The target was a bacterial GYD domain-containing protein.

Target sequence: MKIKILGVYSEDAVKGMKDSSYAARVQQIEAMGSQIDSKLIDCDFLGGDLDVCVTMEVPDWSTALGLKQVIQMSGVFEEIMFYPVVDLDTIIGTMNKFAGVYKAPGKES

Starting minibinder: MSEEEFEEAMKFLSKKFSKEELKIAKEYFEYVKKGKAASDELSEEYIKLLKKYKGDEDVSAVILNLFISFGFF

In silico complex, binder last:
Amino acid sequence: MKIKILGVYSEDAVKGMKDSSYAARVQQIEAMGSQIDSKLIDCDFLGGDLDVCVTMEVPDWSTALGLKQVIQMSGVFEEIMFYPVVDLDTIIGTMNKFAGVYKAPGKES
Amino acid sequence: MSEEEFEEAMKFLSKKFSKEELKIAKEYFEYVKKGKAASDELSEEYIKLLKKYKGDEDVSAVILNLFISFGFF
């Protein structure tokens, strides 16, 4: 399954990056992924409130959450968020199956 | 990680790895300790090594602890 990992680096992580590079960070992510049957798809460093967006292919959601626990133990991130990439057509199909039987709060006709 | 903890991890790996495999691992972790990227060739050899020992829980635990200790993310 594909996931997105969004993070804000901790102060200590920023200090540790003085001698690092994009190539070094990507290489370390690739090496970690190879231990858990996971593949790095993309890694973008961001110029806003969030610092990094990593896209990975992982075997399942439990493996992804295990990786999240390991990353949290490291203290690299002040905040870290994991999101599954979802199939829009499946979402729409589910929505259409229940269309006409569900009314949103405050939207009675 | 202390130099003693690193040397103990390398001593353990020497019991499992061939001489060439241990050389690859040591060279790769010298780059990791400095926060630098290894060459594409060394990185590829290291990834092959990780895949070879993926089924060995003891080796995998030592390697994972090294990654955590150096703040690789």

All structures and outcomes here are model predictions, and none has been tested experimentally.

In step 1, introducing Tyr28His/Lys36Arg/Ala37Tyr/Lys51Glu into the starting template produced a predicted loss in binding. These edits spanned the binder's helix 2, the following loop and helix 3. Neither design docked convincingly, so contacts could not explain the loss.

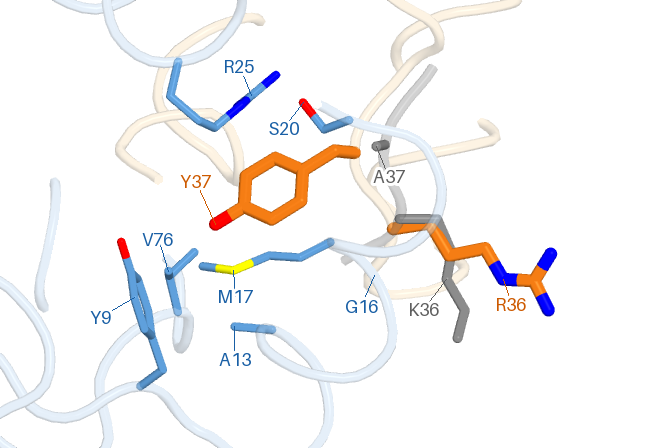
Ala37Tyr and Lys36Arg near target Met17, Ser20 and Arg25, with the old binder overlaid on the new pose (old side chains gray, new orange, target blue). Dashes in these pictures mark polar contacts in a single prediction; a bond that most other predictions lack is treated as absent in the text.

In step 2, the Gly35Ala/Ala38Val/Leu50Asp/Lys54Arg mutant was expected to bind less avidly than the template. It enlarged loop residues and put a charge on helix 3, again without a reliable binding mode.

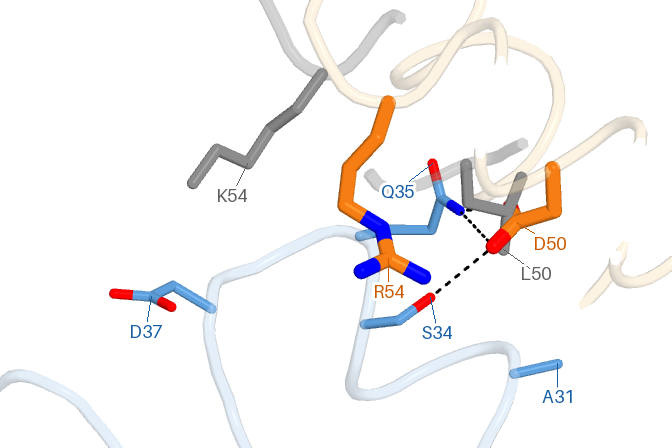
Lys54Arg and Leu50Asp with target Ala31, Ser34, Gln35 and Asp37.

When Ala38Gly/Ser43Arg was applied in step 3, modelled binding weakened. A more flexible loop and a long cation on helix 3 left the placement unresolved, and the starting sequence remained the template.

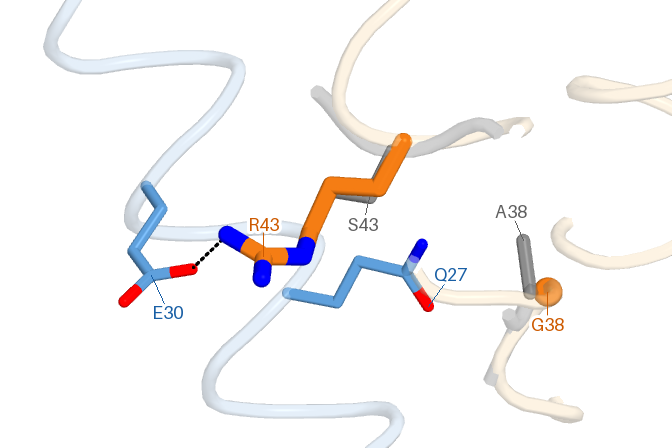
Ser43Arg and Ala38Gly with target Gln27 and Glu30.

With Ser43His in step 4, predicted affinity climbed. The binder now had a well-defined pose, in which His43 lay against Gln27 and hydrogen-bonded to Glu30 on a target helix. An imidazole reaches farther than serine and offers both a flat face and a hydrogen-bond donor, which probably suited this polar pair. This became the template.

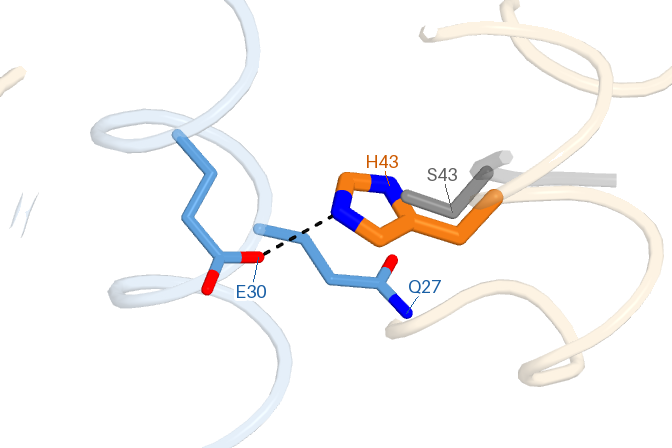
Ser43His with target Gln27 and Glu30.

In step 5, Tyr46Phe/Phe70Tyr produced no net change in computed binding and was not kept. Either ring at position 46, on helix 3, rested on target Ala31, suggesting that the hydroxyl was dispensable. Position 70, on helix 4, made no stable contact with either side chain.

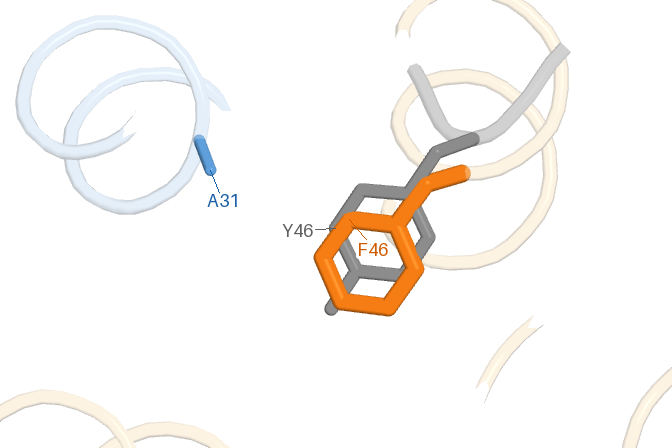
Tyr46Phe with target Ala31.

The step 6 mutant, Tyr28Phe/Lys36Arg/Ser39Thr/Phe73Thr, was predicted to bind far less avidly than the template, and it had no dependable pose. Binder Tyr28 and Ser39 had only grazed the target, while Lys36 had hydrogen-bonded to the backbone of target Asp19. The C-terminal Phe73 had sat in a hydrophobic pocket formed by target Ile29, Met32, Val54, Ile71 and Phe77. A small, polar threonine would fill that poorly, making it the likeliest culprit.

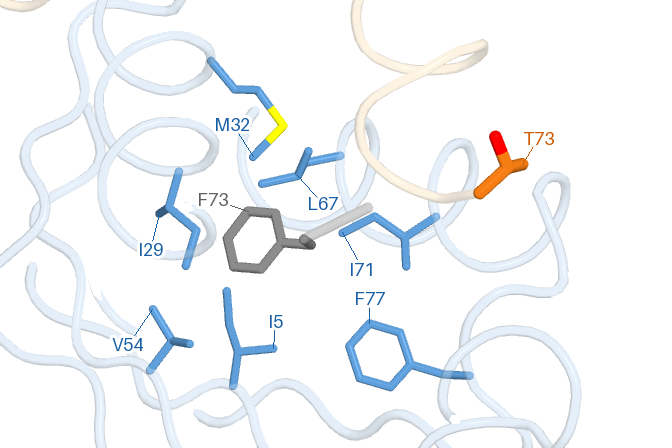
Phe73Thr overlaid on the template's pose, with target Ile29, Met32, Val54, Ile71 and Phe77.

When His43Lys/Ile47Lys/Ser60Thr/Phe70Tyr was applied in step 7, predicted binding weakened sharply and the docking became uncertain. The edits replaced the His43 ring, put a charge where Ile47 had covered target Ala31 and Ser34, and branched the serine that had hydrogen-bonded to target Gln35. Any of these could have contributed.

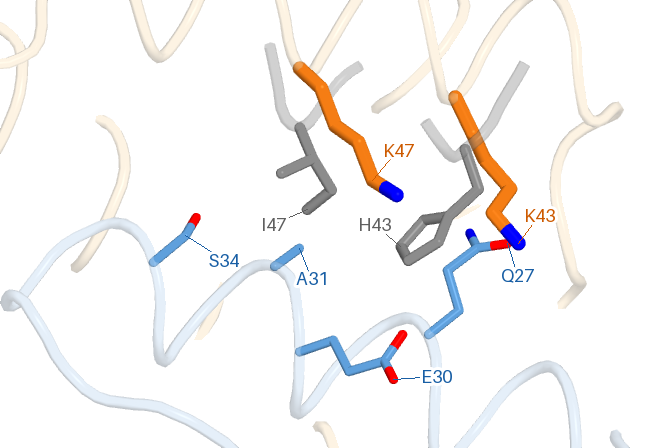
His43Lys and Ile47Lys with target Gln27, Glu30, Ala31 and Ser34.

With Ala37Met/Ala38His/His43Tyr/Ile47Gln in step 8, modelled affinity fell steeply, and no clear pose survived. In the binder's loop, Ala37 had nestled against target Ala23 and Ala24, and the backbone of Ala38 had hydrogen-bonded to target Gln27. Larger residues may have crowded this close approach, though the helix 3 contacts were edited too.

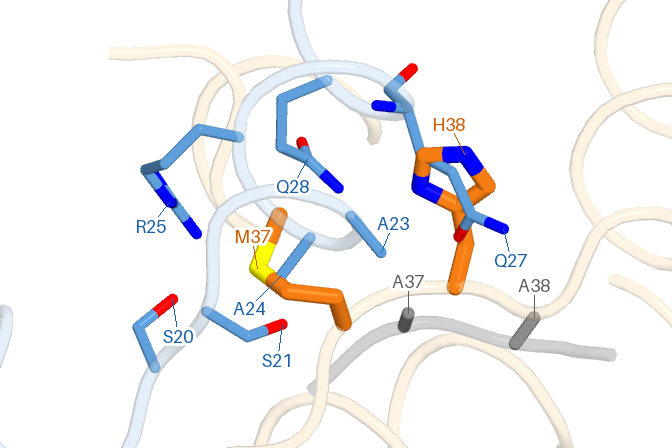
Ala37Met and Ala38His overlaid on the template's pose, with target Ala23, Ala24 and Gln27.

In step 9, Ala37Gly/Phe73Tyr produced a predicted loss in binding and left the placement in doubt. Glycine removed the methyl that had met target Ala23 and Ala24, while tyrosine added a hydroxyl to the pocket-filling ring. Burying a hydroxyl among hydrocarbon side chains is costly, which may explain the result.

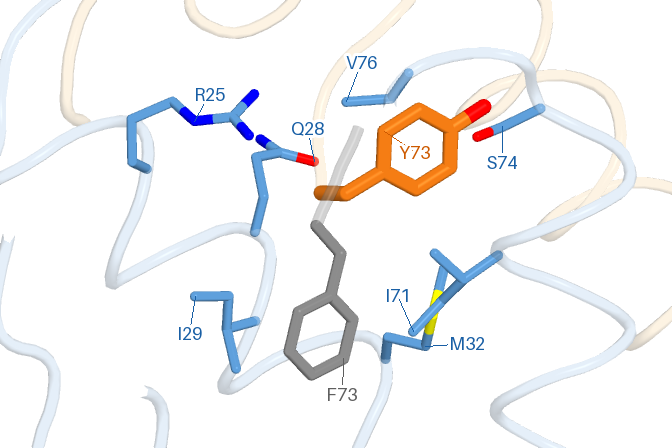
Phe73Tyr with target Ile29, Met32, Ile71 and Val76.

The step 10 mutant, Val32Ala/Gly35Thr/Ala38Gln/Phe72Trp, was expected to bind much less avidly than the template and lacked a credible pose. Binder Val32 had touched target Gln28, and the backbones of Gly35, Ala38 and Phe72 had hydrogen-bonded to target Ser20, Gln27 and Arg25, respectively. Extra bulk at those loop positions may have kept the main chain from getting close enough.

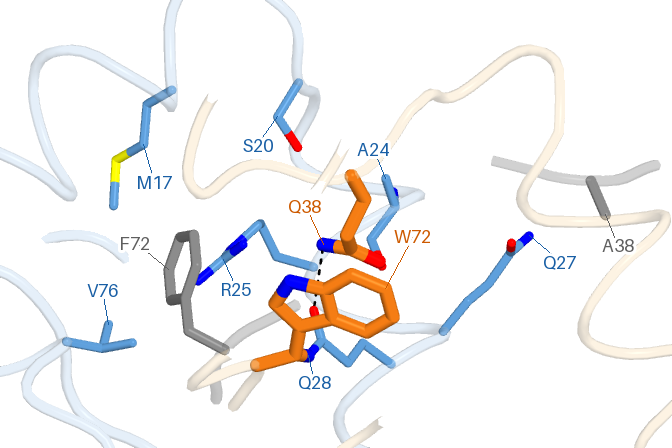
Phe72Trp and Ala38Gln with target Ser20, Arg25 and Gln27.

When Leu50Glu/Ile68Tyr was applied in step 11, computed binding stayed about the same, so the template stood. Like leucine, Glu50 lay against target Ala31 and Gln35, and it made side-chain hydrogen bonds to target Ser34 and Gln35. Tyr68, on helix 4, extended beyond target Val70 to Met73 and Ser74. The cost of desolvating polar groups, or lost binder contacts with target Gln28, may have offset these additions.

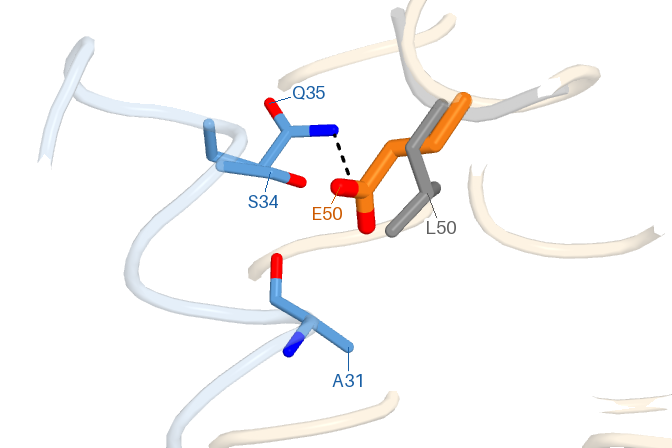
Leu50Glu with target Ala31, Ser34 and Gln35.

With Gly35Ile/Phe72Lys in step 12, predicted affinity dropped heavily and the binder no longer docked reliably. Isoleucine may not have tolerated the loop shape that let Gly35 hydrogen-bond to target Ser20. Lysine also put a positive charge where Phe72 had lain on target Arg25, inviting repulsion.

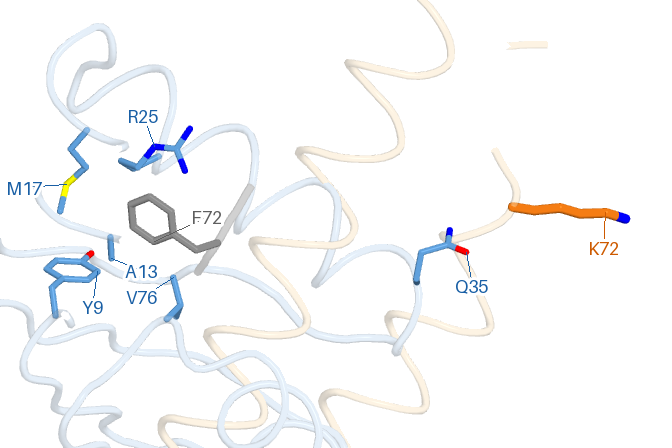
Phe72Lys overlaid on the template's pose, with target Tyr9, Met17, Arg25 and Val76.

In step 13, Tyr28Arg/Ala37Asp/His43Gln/Phe67Tyr produced a loss in modelled binding. Binder Arg28 and Asp37 both engaged target Gln27. Gln43 kept the hydrogen bond to target Glu30 and added one to the Gln27 backbone, while Tyr67 retained phenylalanine's contacts with target Gln28 and Ala31. The contacts did not account for the loss, and more hydrogen bonds were evidently no guarantee of improvement.

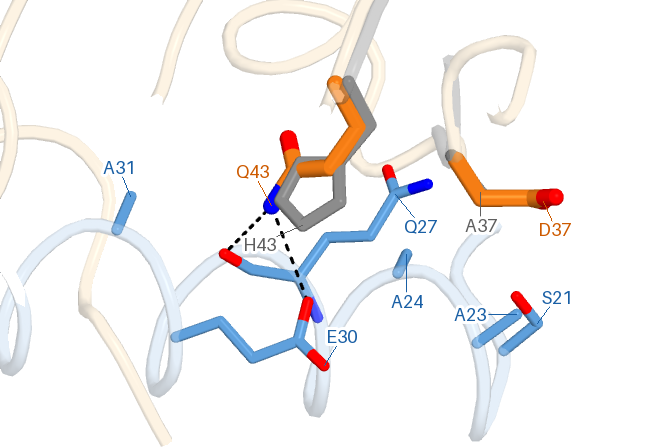
Ala37Asp and His43Gln with target Ala23, Ala24, Gln27 and Glu30.

The step 14 mutant, Ala38Ser/Phe73Leu, was predicted to bind less avidly than the template. Ser38 kept the backbone hydrogen bond to target Gln27 and added another through its hydroxyl. Leu73 stayed in the pocket and touched target Ile5, but lost target Val54, Phe77 and the backbone hydrogen bond to Tyr9. Hydrophobicity alone was probably not enough to replace the ring.

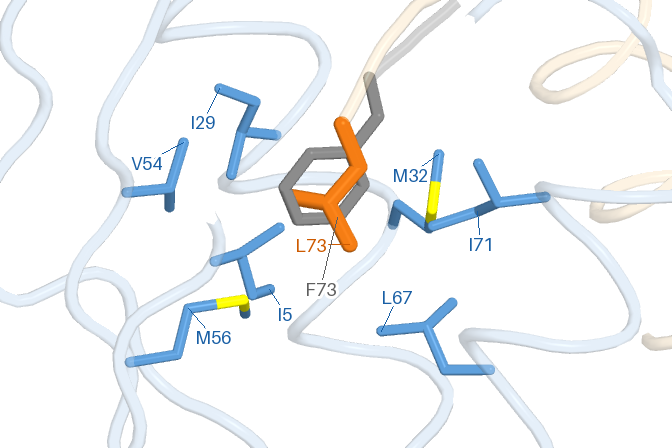
Phe73Leu with target Ile5, Ile29, Met32, Val54 and Ile71.

When Phe29Met/Phe72Ala was applied in step 15, predicted binding strengthened greatly, and this became the template. Position 29, on helix 2, had no lasting target contact before or after. Ala72 gave up phenylalanine's packing and backbone hydrogen bond with target Arg25, and only brushed that residue and the nearby hydrophobic surface. Elsewhere, binder Lys54 and Ser60 gained packing on target Gln35, and Ile63 on Ala31, while Gly35, Lys36 and Tyr46 lost contacts. Shedding bulk may have let the binder settle better, but neither edit was tested alone.

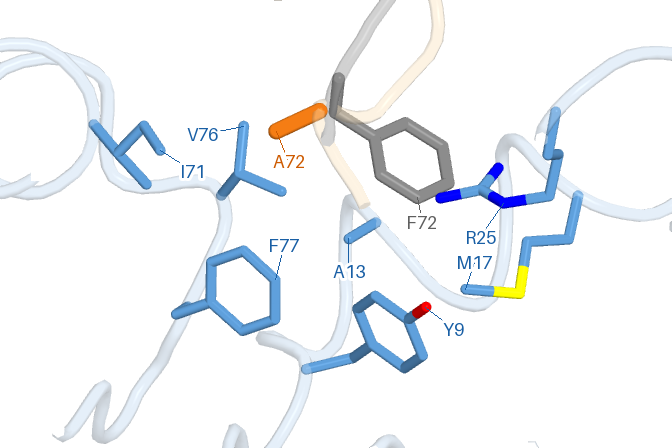
Phe72Ala with target Arg25, Ile71, Val76 and Phe77.

With Lys54Arg in step 16, computed affinity fell sharply. Either residue, in the loop after helix 3, formed a salt bridge with target Asp37 and touched Gln35. Arginine added a hydrogen bond to the backbone of target Ser34, but the binder packing newly gained at Ser60 and Ile63 disappeared, and Ile47 slid from target Glu30 to Ser34. The larger guanidinium apparently shifted the binder, so conserving the charge was not sufficient.

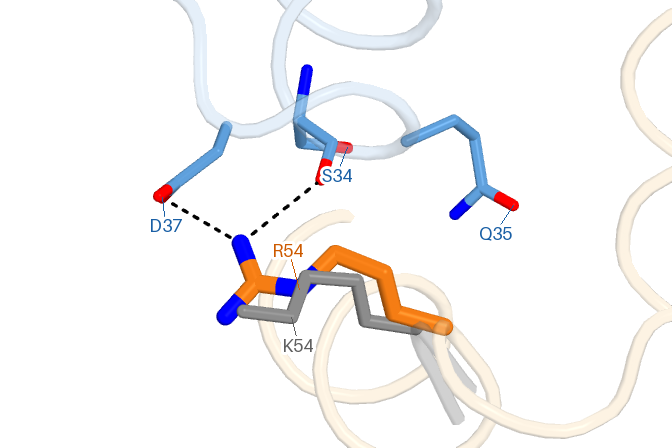
Lys54Arg with target Ser34, Gln35 and Asp37.

In step 17, His43Glu/Leu50Lys produced a large predicted loss in binding, with no trustworthy pose. Glu43 replaced a hydrogen-bond partner of target Glu30 with a like charge, a plausible source of repulsion. Lys50 replaced the leucine covering target Ala31, although charge there had been tolerated as glutamate in step 11.

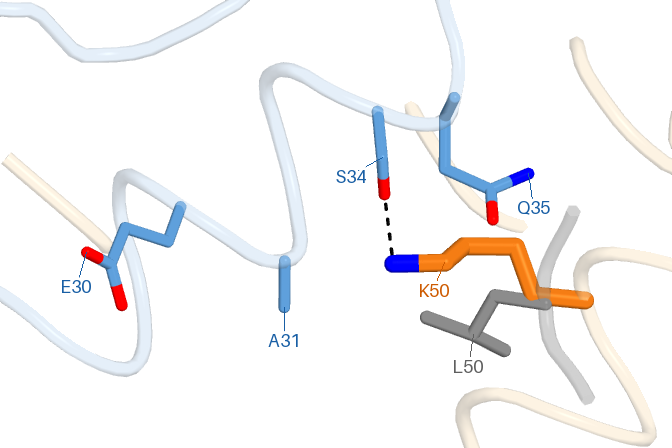
Leu50Lys with target Glu30, Ala31, Ser34 and Gln35.

The step 18 mutant, Tyr28His/Ala37Gly/Leu64Met/Ile68Leu, was expected to bind more avidly than the template and replaced it. On helix 4, Leu64 had touched only target Val70, whereas the longer, flexible Met64 also reached Met32 and Leu67. Leu68 kept isoleucine's contacts with target Ile71 and Ser74, and position 28 stayed peripheral. Gly37 made lighter contact than alanine, but the backbone of nearby Gly35 now hydrogen-bonded to target Ser21, and binder Phe70 gained packing on target Ser20. Better hydrophobic coverage and a more pliable loop may both have helped.

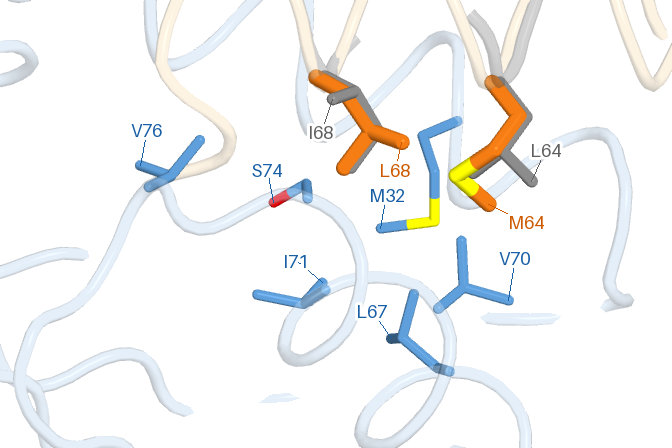
Ile68Leu and Leu64Met with target Met32, Leu67, Val70, Ile71 and Ser74.

When Phe70Tyr was applied in step 19, modelled binding weakened drastically and the pose became unreliable. Phe70 had been seated among target Ser20, Ala24, Arg25 and Gln28, with its backbone hydrogen-bonded to Arg25. The same edit had been part of a neutral pair in step 5, when this position made no stable contact. With the ring now engaged, there was probably no room for a hydroxyl.

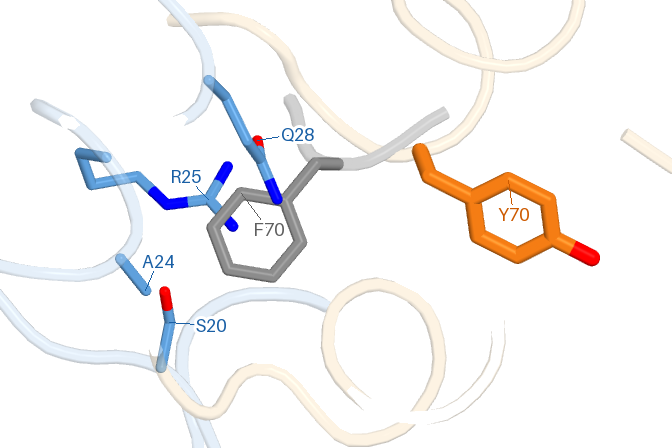
Phe70Tyr with target Ser20, Ala24, Arg25 and Gln28.

The best design came from step 18 and carried Tyr28His/Phe29Met/Ala37Gly/Ser43His/Leu64Met/Ile68Leu/Phe72Ala. It had a confidently modelled interface and was predicted to bind far better than the start.

Final sequence: MSEEEFEEAMKFLSKKFSKEELKIAKEHMEYVKKGKGASDELHEEYIKLLKKYKGDEDVSAVIMNLFLSFGAF

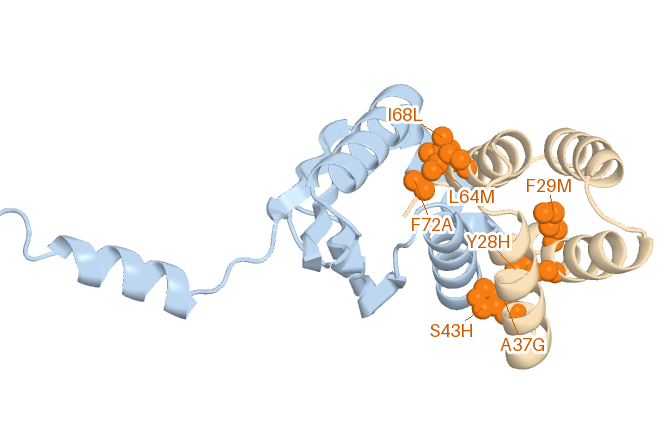
The final complex, with the target pale blue, the binder pale orange and side chains that differ from the start as orange spheres.

Overall, the predictions favored a hydrophobic anchor at the binder's C-terminus. Phe73 filled the pocket around target Ile29, Val54, Ile71 and Phe77, backed by Met64, Phe67 and Leu68 on the adjoining nonpolar surface, while Phe70 lay against target Arg25 and Gln28. Along the target helix from Gln27 to Gln35, they favored histidine at binder position 43, with Ile47, Leu50 and Ile63 covering target Ala31 and Ser60 hydrogen-bonding to target Gln35. Lys54 supplied the salt bridge to target Asp37. Small residues were preferred at binder loop positions 35, 37, 38 and 72, though that evidence came from combined edits.

The clearest things to avoid, according to the predictions, were arginine at binder position 54 and tyrosine at 70 once that ring was seated. Less directly, they argued against smaller or more polar residues at 73, charges at 43, bulky loop residues, and adding hydrogen bonds at the expense of fit.